Designing a Minibinder against an HPt Domain Protein from Magnetospirillum

The target is an HPt domain-containing protein from Magnetospirillum, and the sequence used here may be only one domain of it. HPt domains are small helical proteins that relay phosphoryl groups in bacterial signalling.

Target sequence: MSRVVPPAIPAGLEGLLGRFIEEMQGDLARLLALAESGDDGLAEHLHAMRGKCAMFGEDILFAELSAIEAGGRPDSLQLAAISARVAELASLRDTPGS

The binder is a minibinder of 83 residues, and the first incumbent has this sequence.

Starting binder sequence: MRRVWELVHVSKKGRRYRMRIELVSDTLLEVTVFNENGEVVWVAATYRKSFTEDEVDAFVEGYRTFFPPILEDIEEKLEEAAQ

Co-folded model of the target and the binder:
Amino acid sequence: MSRVVPPAIPAGLEGLLGRFIEEMQGDLARLLALAESGDDGLAEHLHAMRGKCAMFGEDILFAELSAIEAGGRPDSLQLAAISARVAELASLRDTPGS
Amino acid sequence: MRRVWELVHVSKKGRRYRMRIELVSDTLLEVTVFNENGEVVWVAATYRKSFTEDEVDAFVEGYRTFFPPILEDIEEKLEEAAQ
Repeated sequence: MSRVVPPAIPAGLEGLLGRFIEEMQGDLARLLALAESGDDGLAEHLHAMRGKCAMFGEDILFAELSAIEAGGRPDSLQLAAISARVAELASLRDTPGS
Repeated sequence: MRRVWELVHVSKKGRRYRMRIELVSDTLLEVTVFNENGEVVWVAATYRKSFTEDEVDAFVEGYRTFFPPILEDIEEKLEEAAQ
């Protein structure tokens, strides 16, 4: 049994967690599309997505996205890990951290 | 590299805000939002072991994207406090 590790959200951003999760869900969908197409836009998308993760103290996705950027193209296991983490983040919105 | 960014946004209620993003040191980035009177209405700080140029650019772009939602949160909290 694993516990969901929350992001280290700066105090001013806690009310924006729901919006952050929505952004990650949309960013994930676009990441999947770019990975499939092999478009040169993948690196730019990874950079932007990583920036949002840094902003919200989401170090798990930040590290995962950084590894993909370093390797140039994600494999299916990396995409599954990112998908799983986005789902974990959504669960935190349903049970806000105290 | 650049160490200060400033963004301006007009909220849905028509109020002008300014966001200052400052890389204070290699490990600290501070964000402050000012209202039209120059008063601080919101702050955040982020620490990393070492900011790279790519990370700073991504961080600034993240705040550029989130400035409008941040303002909505600020104004919602101000309205709740006034009730």

The site on the target combines two helical stretches with nearby loops. Its nonpolar residues include L13, L16, F20, M55, F56 and F62, while R19, E23, R50, K52 and D59 supply charge. The binder meets it with strand 4, a loop and one long helix, helix 1. In the starting model, binder F66 sits in a pocket formed by target R19, F20, E23, K52, M55 and F56, and binder R48 forms a salt bridge with target D59. Every structure and outcome below is a computer prediction, untested by experiment. Each trial is compared with the incumbent, the highest-ranked design up to that point.

Trial 1. The mutations are W42F/P69H. Binder W42, on strand 4, hydrogen-bonds to the backbone of target G12 and packs against G12 and L13. Binder P69, on helix 1, lies against target R19. For W42F/P69H, predicted binding to the target is higher, and the double mutant becomes the incumbent. F42 keeps its contact with L13 but gives up the hydrogen bond, while H69 touches R19 and E23 and hydrogen-bonds to E23. A polar histidine plausibly suits this charged patch better than proline, but the trial does not separate the two mutations.

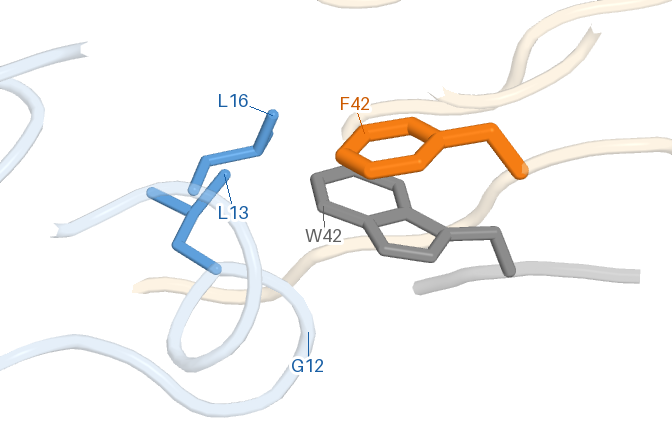
Close-up of W42F near target residues G12, L13 and L16, with the old side chain in gray, the new one in orange and the target's residues in blue. Each close-up shows one of several predicted models, with close polar atoms joined by dashes; a bond that most other predictions lack is treated as absent in the text.

Trial 2. The mutations are A58V/Y63F, both on helix 1. Binder A58 packs against target F62, and binder Y63 against L13 and M55. The mutant A58V/Y63F is classified, by prediction, as strongly affinity-reducing, so the incumbent stays. Both new side chains keep the contacts of the old ones. Elsewhere, I70 gains a contact with M55 and H69 loses its packing against R19. These small shifts do not explain so large a drop, and the pair leaves open which mutation is responsible.

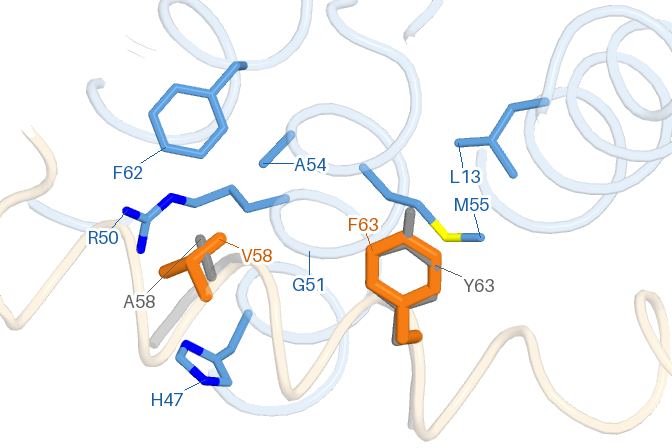
Close-up of A58V and Y63F near target residues L13, H47, R50, G51, A54, M55 and F62.

Trial 3. The mutation is F66Y, on helix 1. Binder F66 is the most heavily engaged residue in the interface, touching target L16, R19, F20, E23, K52, M55 and F56. Put simply, F66Y is predicted to make this binder stick to the target less tightly, and the incumbent stays. Y66 gains a hydrogen bond to E23 but loses its contact with F20. The likely reason is that the added hydroxyl brings polarity into a largely nonpolar pocket, at a cost the new bond does not repay.

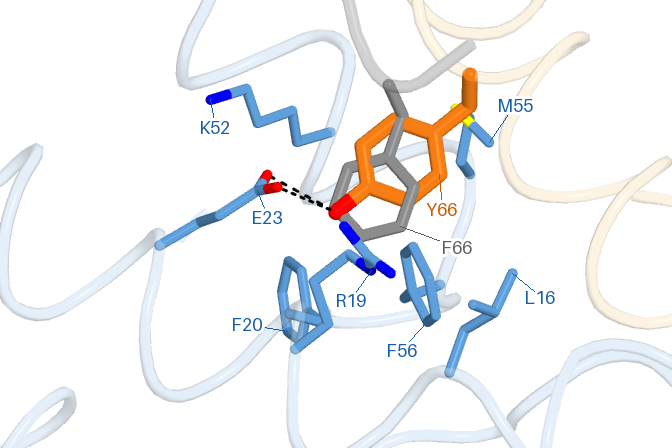
Close-up of F66Y near target residues L16, R19, F20, E23, K52, M55 and F56.

Trial 4. The mutation is F59Y. Binder F59, on helix 1, packs against target A54 and M55. According to the structural model, F59Y decreases binding to the target, and the incumbent stays. Y59 still touches A54 but no longer M55. As at position 66, a hydroxyl is added where the neighbours are nonpolar, which probably counts against it.

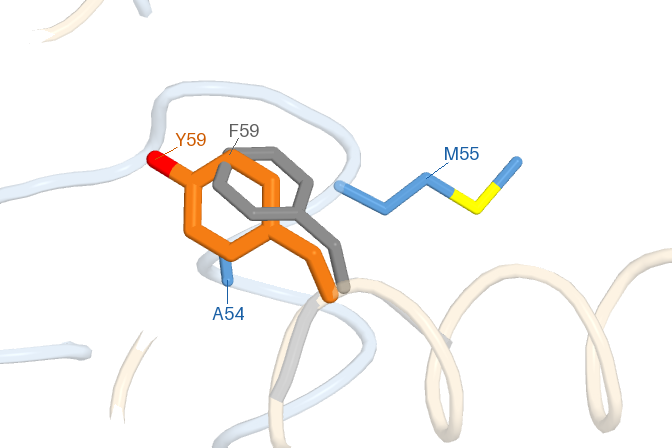
Close-up of F59Y near target residues A54 and M55.

Trial 5. The mutation is F59I, at the same helix 1 position, where binder F59 rests against target A54 and M55. Benchmarked against the incumbent, the F59I variant is predicted to rank much higher for binding, and it becomes the new incumbent. I59 touches the same two residues, and H69 gains a hydrogen bond to R19. The contacts alone hardly account for a gain this large. A smaller, branched nonpolar side chain may simply fit better here than a flat aromatic ring.

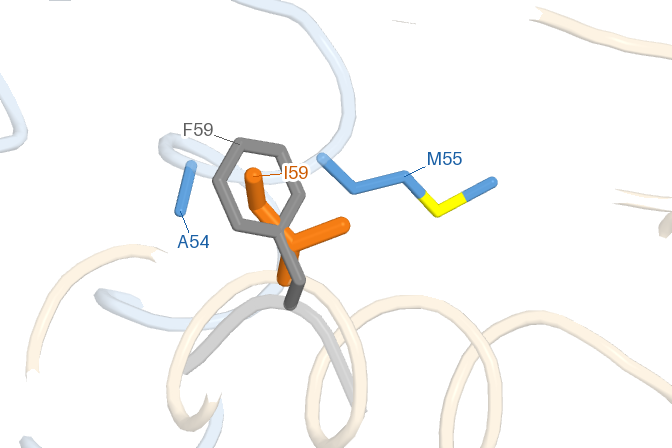
Close-up of F59I near target residues A54 and M55.

Trial 6. The mutation is T46M. Binder T46, on strand 4, packs against target P10, a loop residue. For T46M, predicted binding to the target is steady, so the incumbent stays. M46 keeps the contact with P10 and adds no other. The flexible methionine chain is apparently accommodated at this spot without bringing any benefit.

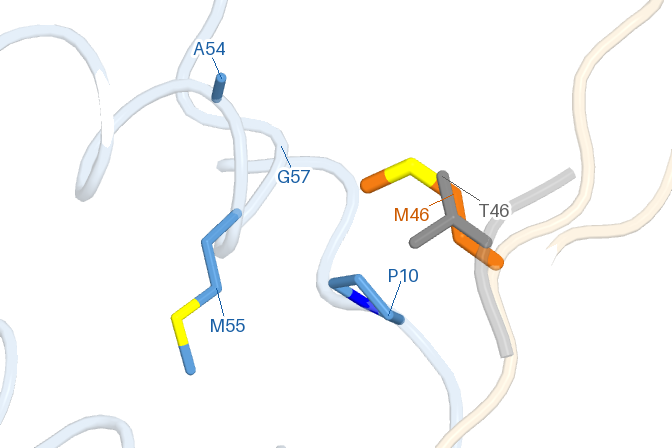
Close-up of T46M near target residues P10, A54, M55 and G57.

Trial 7. The mutations are A44G/E61D. Binder A44, on strand 4, packs against target L13, and binder E61, on helix 1, against H47. The mutant A44G/E61D is classified, by prediction, as strongly affinity-reducing, and the incumbent stays. G44 has no side chain to offer L13 and only grazes A11, while D61 now hydrogen-bonds to H47. T46 also loses P10, and F66 loses F56. Lost nonpolar contact probably contributes, but the two mutations cannot be judged separately.

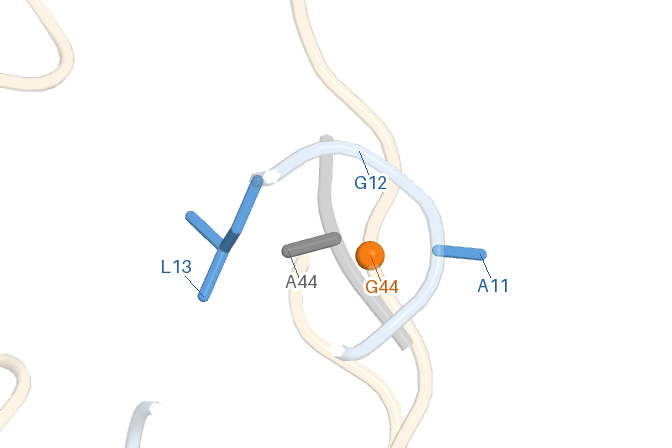
Close-up of A44G near target residues A11, G12 and L13.

Trial 8. The mutations are A58V/I59M, neighbours on helix 1. Binder A58 packs against target F62, and binder I59 against A54 and M55. Put simply, A58V/I59M is predicted to make this binder stick to the target much less tightly, and the incumbent stays. V58 reaches more of the target, touching H47, R50, G51 and F62, but M59 loses M55. Contacts from A44 to L13, T46 to P10 and Y63 to L13 also disappear. The added bulk may be disturbing the surrounding fit, though the blame cannot be divided here.

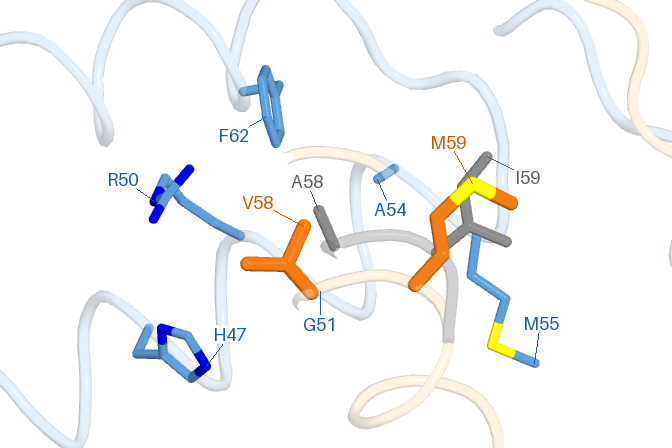
Close-up of A58V and I59M near target residues H47, R50, G51, A54, M55 and F62.

Trial 9. The mutation is V43I. Binder V43, on strand 4, sits at the margin of the interface, with only slight contact to target A11 and G12. According to the structural model, V43I leaves binding to the target essentially unaffected, and the incumbent stays. I43 makes the same slight contact, and H69 loses its hydrogen bond to R19. One extra carbon on a side chain that does so little at the interface would be expected to matter little.

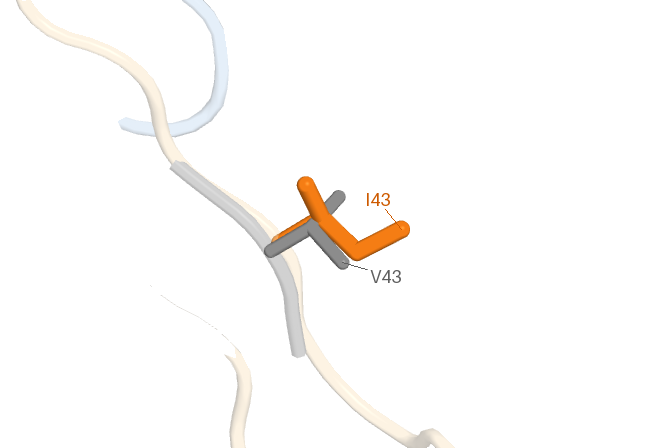
Close-up of V43I, with no target residue close enough to be drawn.

Trial 10. The mutation is A58V, now on its own. Binder A58, on helix 1, packs against target F62. Benchmarked against the incumbent, the A58V variant is predicted to rank much lower for binding, and the incumbent stays. V58 keeps F62 and adds A54, yet two salt bridges disappear from the model: R48 with D59, and D54 with R50. The likely reason is size, since valine is bulkier than alanine and this spot seems to have little room to spare.

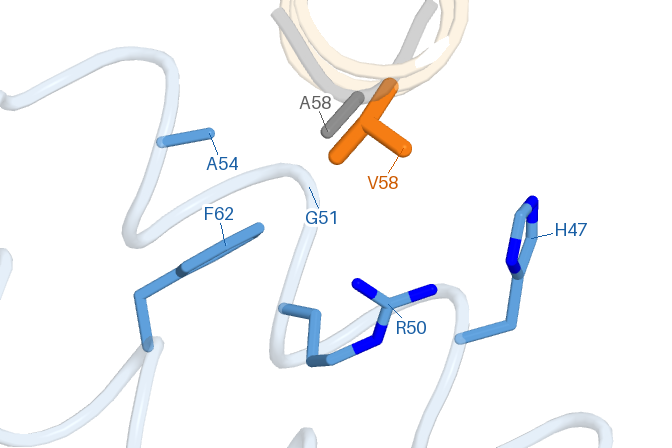
Close-up of A58V near target residues H47, R50, G51, A54 and F62.

Trial 11. The mutation is T46W. Binder T46, on strand 4, rests against target P10. For T46W, predicted binding to the target is much lower, and the incumbent stays. W46 keeps P10 and adds M55, while T65 loses its contact with K52. The listed contacts do not explain the size of the drop. Tryptophan is large and rigid, so it may fit poorly where the more flexible methionine was tolerated.

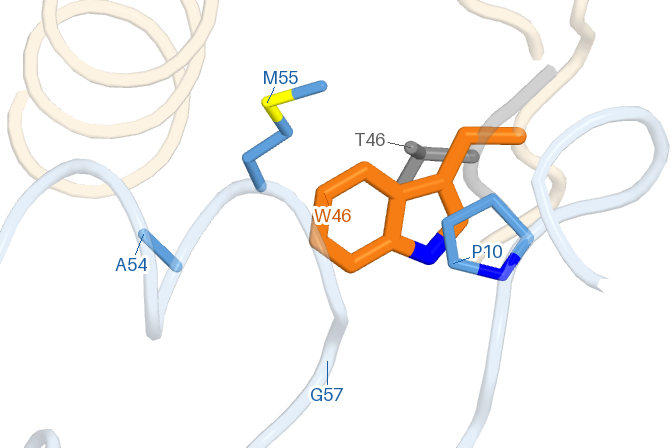
Close-up of T46W near target residues P10, A54, M55 and G57.

Trial 12. The mutations are L29I/A45L. Binder L29, on strand 3, has no lasting contact with the target. Binder A45, on strand 4, forms a backbone-to-backbone hydrogen bond with target A11. The mutant L29I/A45L is classified, by prediction, as affinity-neutral, and the incumbent stays. The bond to A11 persists, as expected when it does not depend on the side chain, although I59 loses its contact with M55.

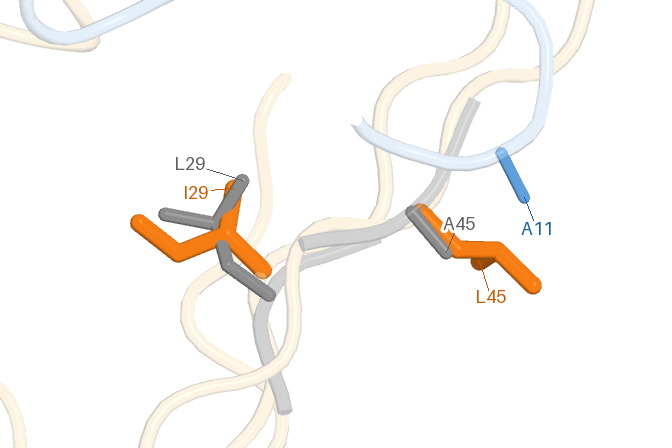
Close-up of A45L and L29I near target residue A11.

Trial 13. The mutation is D54E. Binder D54, on helix 1, forms a salt bridge with target R50. Put simply, D54E is predicted to make this binder stick to the target about as tightly as before, and the incumbent stays. E54 forms the same salt bridge. Both side chains are negatively charged, so either can pair with the positive arginine.

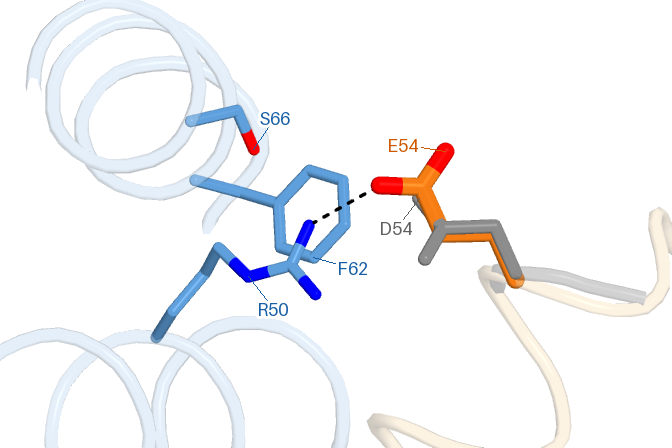
Close-up of D54E near target residues R50, F62 and S66.

Trial 14. The mutations are A58V/T65D, both on helix 1. Binder A58 packs against target F62, and binder T65 against K52. According to the structural model, A58V/T65D decreases binding to the target, and the incumbent stays. V58 now lies against R50 instead of F62, and D65 still touches K52. E76 gains a salt bridge with R19, while H69 loses its hydrogen bond there. Valine at 58 is already unfavorable alone, so this trial says little about aspartate at 65.

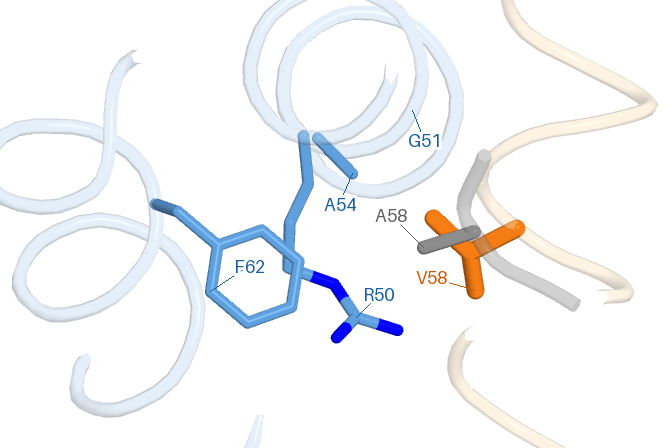
Close-up of A58V near target residues R50, G51, A54 and F62.

Trial 15. The mutation is I59L. Binder I59, on helix 1, packs against target A54 and M55. Benchmarked against the incumbent, the I59L variant is predicted to rank lower for binding, and the incumbent stays. L59 keeps A54 but loses M55, which I70 now touches instead. T46 also loses P10, and T65 loses K52. Leucine and isoleucine are equally large and similarly nonpolar, so the difference probably lies in where the side chain branches.

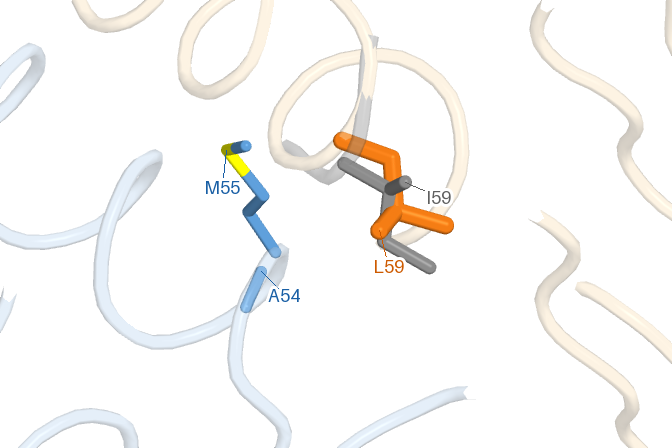
Close-up of I59L near target residues A54 and M55.

Trial 16. The mutations are A45V/F66Y. Binder A45, on strand 4, shares a backbone hydrogen bond with target A11. Binder F66, on helix 1, fills the pocket of L16, R19, F20, E23, K52, M55 and F56. For A45V/F66Y, predicted binding to the target is lower, and the incumbent stays. V45 keeps its backbone bond. Y66 hydrogen-bonds to the backbone of F20 but no longer packs against F20 or L16, and T65 loses K52. Tyrosine at 66 also lowers predicted binding alone, so it is the likelier cause, while A45V remains unjudged.

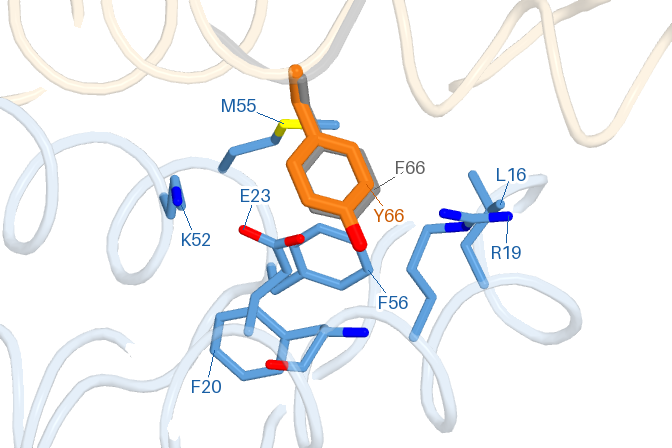
Close-up of F66Y near target residues L16, R19, F20, E23, K52, M55 and F56.

Trial 17. The mutation is G62M. Binder G62, on helix 1, passes close to target G51, K52 and M55 with only slight contact. The mutant G62M is classified, by prediction, as strongly affinity-reducing, and the incumbent stays. The model does not place M62 reliably, so its contacts cannot be described. A long side chain introduced where there was none probably crowds this close approach.

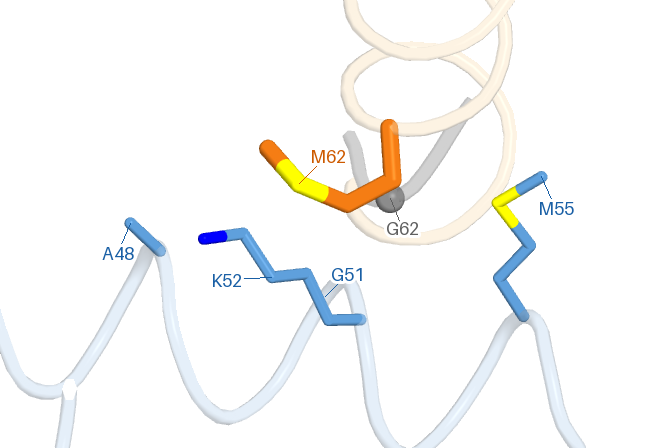
Close-up of G62M near target residues A48, G51, K52 and M55.

Trial 18. The mutations are F42M/E72Q. Binder F42, on strand 4, packs against target L13 and L16, and binder E72, on helix 1, forms a salt bridge with R19. Put simply, F42M/E72Q is predicted to make this binder stick to the target about as tightly as before, and the incumbent stays. M42 makes only slight contact with L13, and Q72, which has no charge, touches R19 without a salt bridge. The contacts look weaker but the prediction does not move, and the model offers no clear reason.

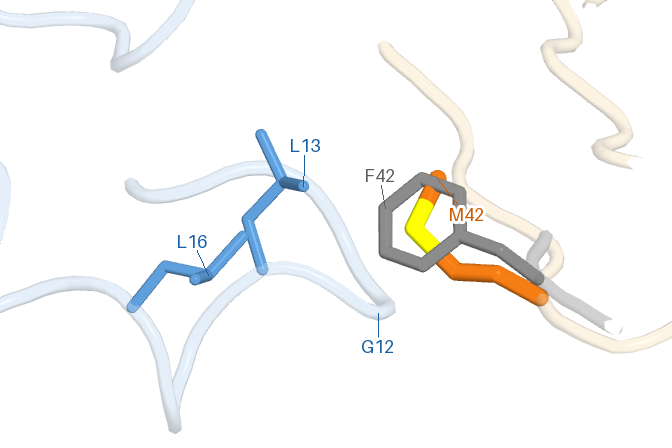
Close-up of F42M near target residues G12, L13 and L16.

Trial 19. The mutations are A45L/T65V. Binder A45, on strand 4, shares a backbone hydrogen bond with target A11, and binder T65, on helix 1, packs against K52. According to the structural model, A45L/T65V increases binding to the target, and the double mutant becomes the incumbent. L45 keeps the backbone bond and V65 keeps K52, so the contacts do not explain the gain. A45L was neutral alongside L29I, which hints at T65V, but neither mutation is tested alone.

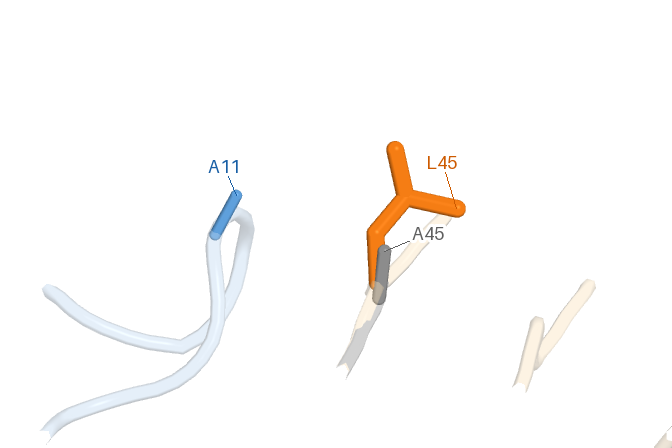
Close-up of A45L near target residue A11.

The design from trial 19 is the overall best. It carries W42F, A45L, F59I, T65V and P69H, and its predicted binding is much stronger than that of the starting design.

Final binder sequence: MRRVWELVHVSKKGRRYRMRIELVSDTLLEVTVFNENGEVVFVALTYRKSFTEDEVDAIVEGYRVFFPHILEDIEEKLEEAAQ

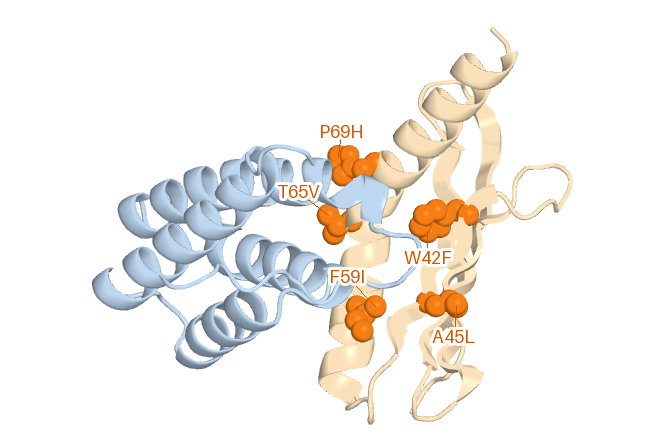
The whole final complex, with the target in pale blue, the binder in pale orange and the side chains that differ from the start shown as orange spheres.

What this target wants from a binder, as far as the predictions show, is a closely fitted helix supported by a strand. On the helix, position 66 favors phenylalanine in the pocket between L16, F20, M55 and F56, and tyrosine lowers predicted binding there. Position 59, facing A54 and M55, favors isoleucine over phenylalanine, tyrosine or leucine. Positions 58 and 62 favor staying small: valine at 58 is unfavorable alone and in every combination tried, and methionine at 62 is strongly unfavorable.

Charge matters where it has a partner. An acidic residue at 54 can pair with R50, and aspartate and glutamate serve equally well. R48 pairs with D59 in the final model, though position 48 is never varied. Histidine at 69 reaches R19 and E23, but it arrived together with W42F, so its own share is unknown.

On the strand, position 46 accepts threonine or methionine against P10 but not tryptophan, and position 43 accepts valine or isoleucine. Position 45 holds A11 through its backbone. Leucine there and valine at 65 are favored as a pair, with their separate effects unresolved. The same doubt covers A44G with E61D, which is strongly unfavorable as a pair. Overall, the predictions favor nonpolar side chains matched in shape to the nonpolar surface, opposite charges for the charged residues, and no added bulk where the helix runs close to the target.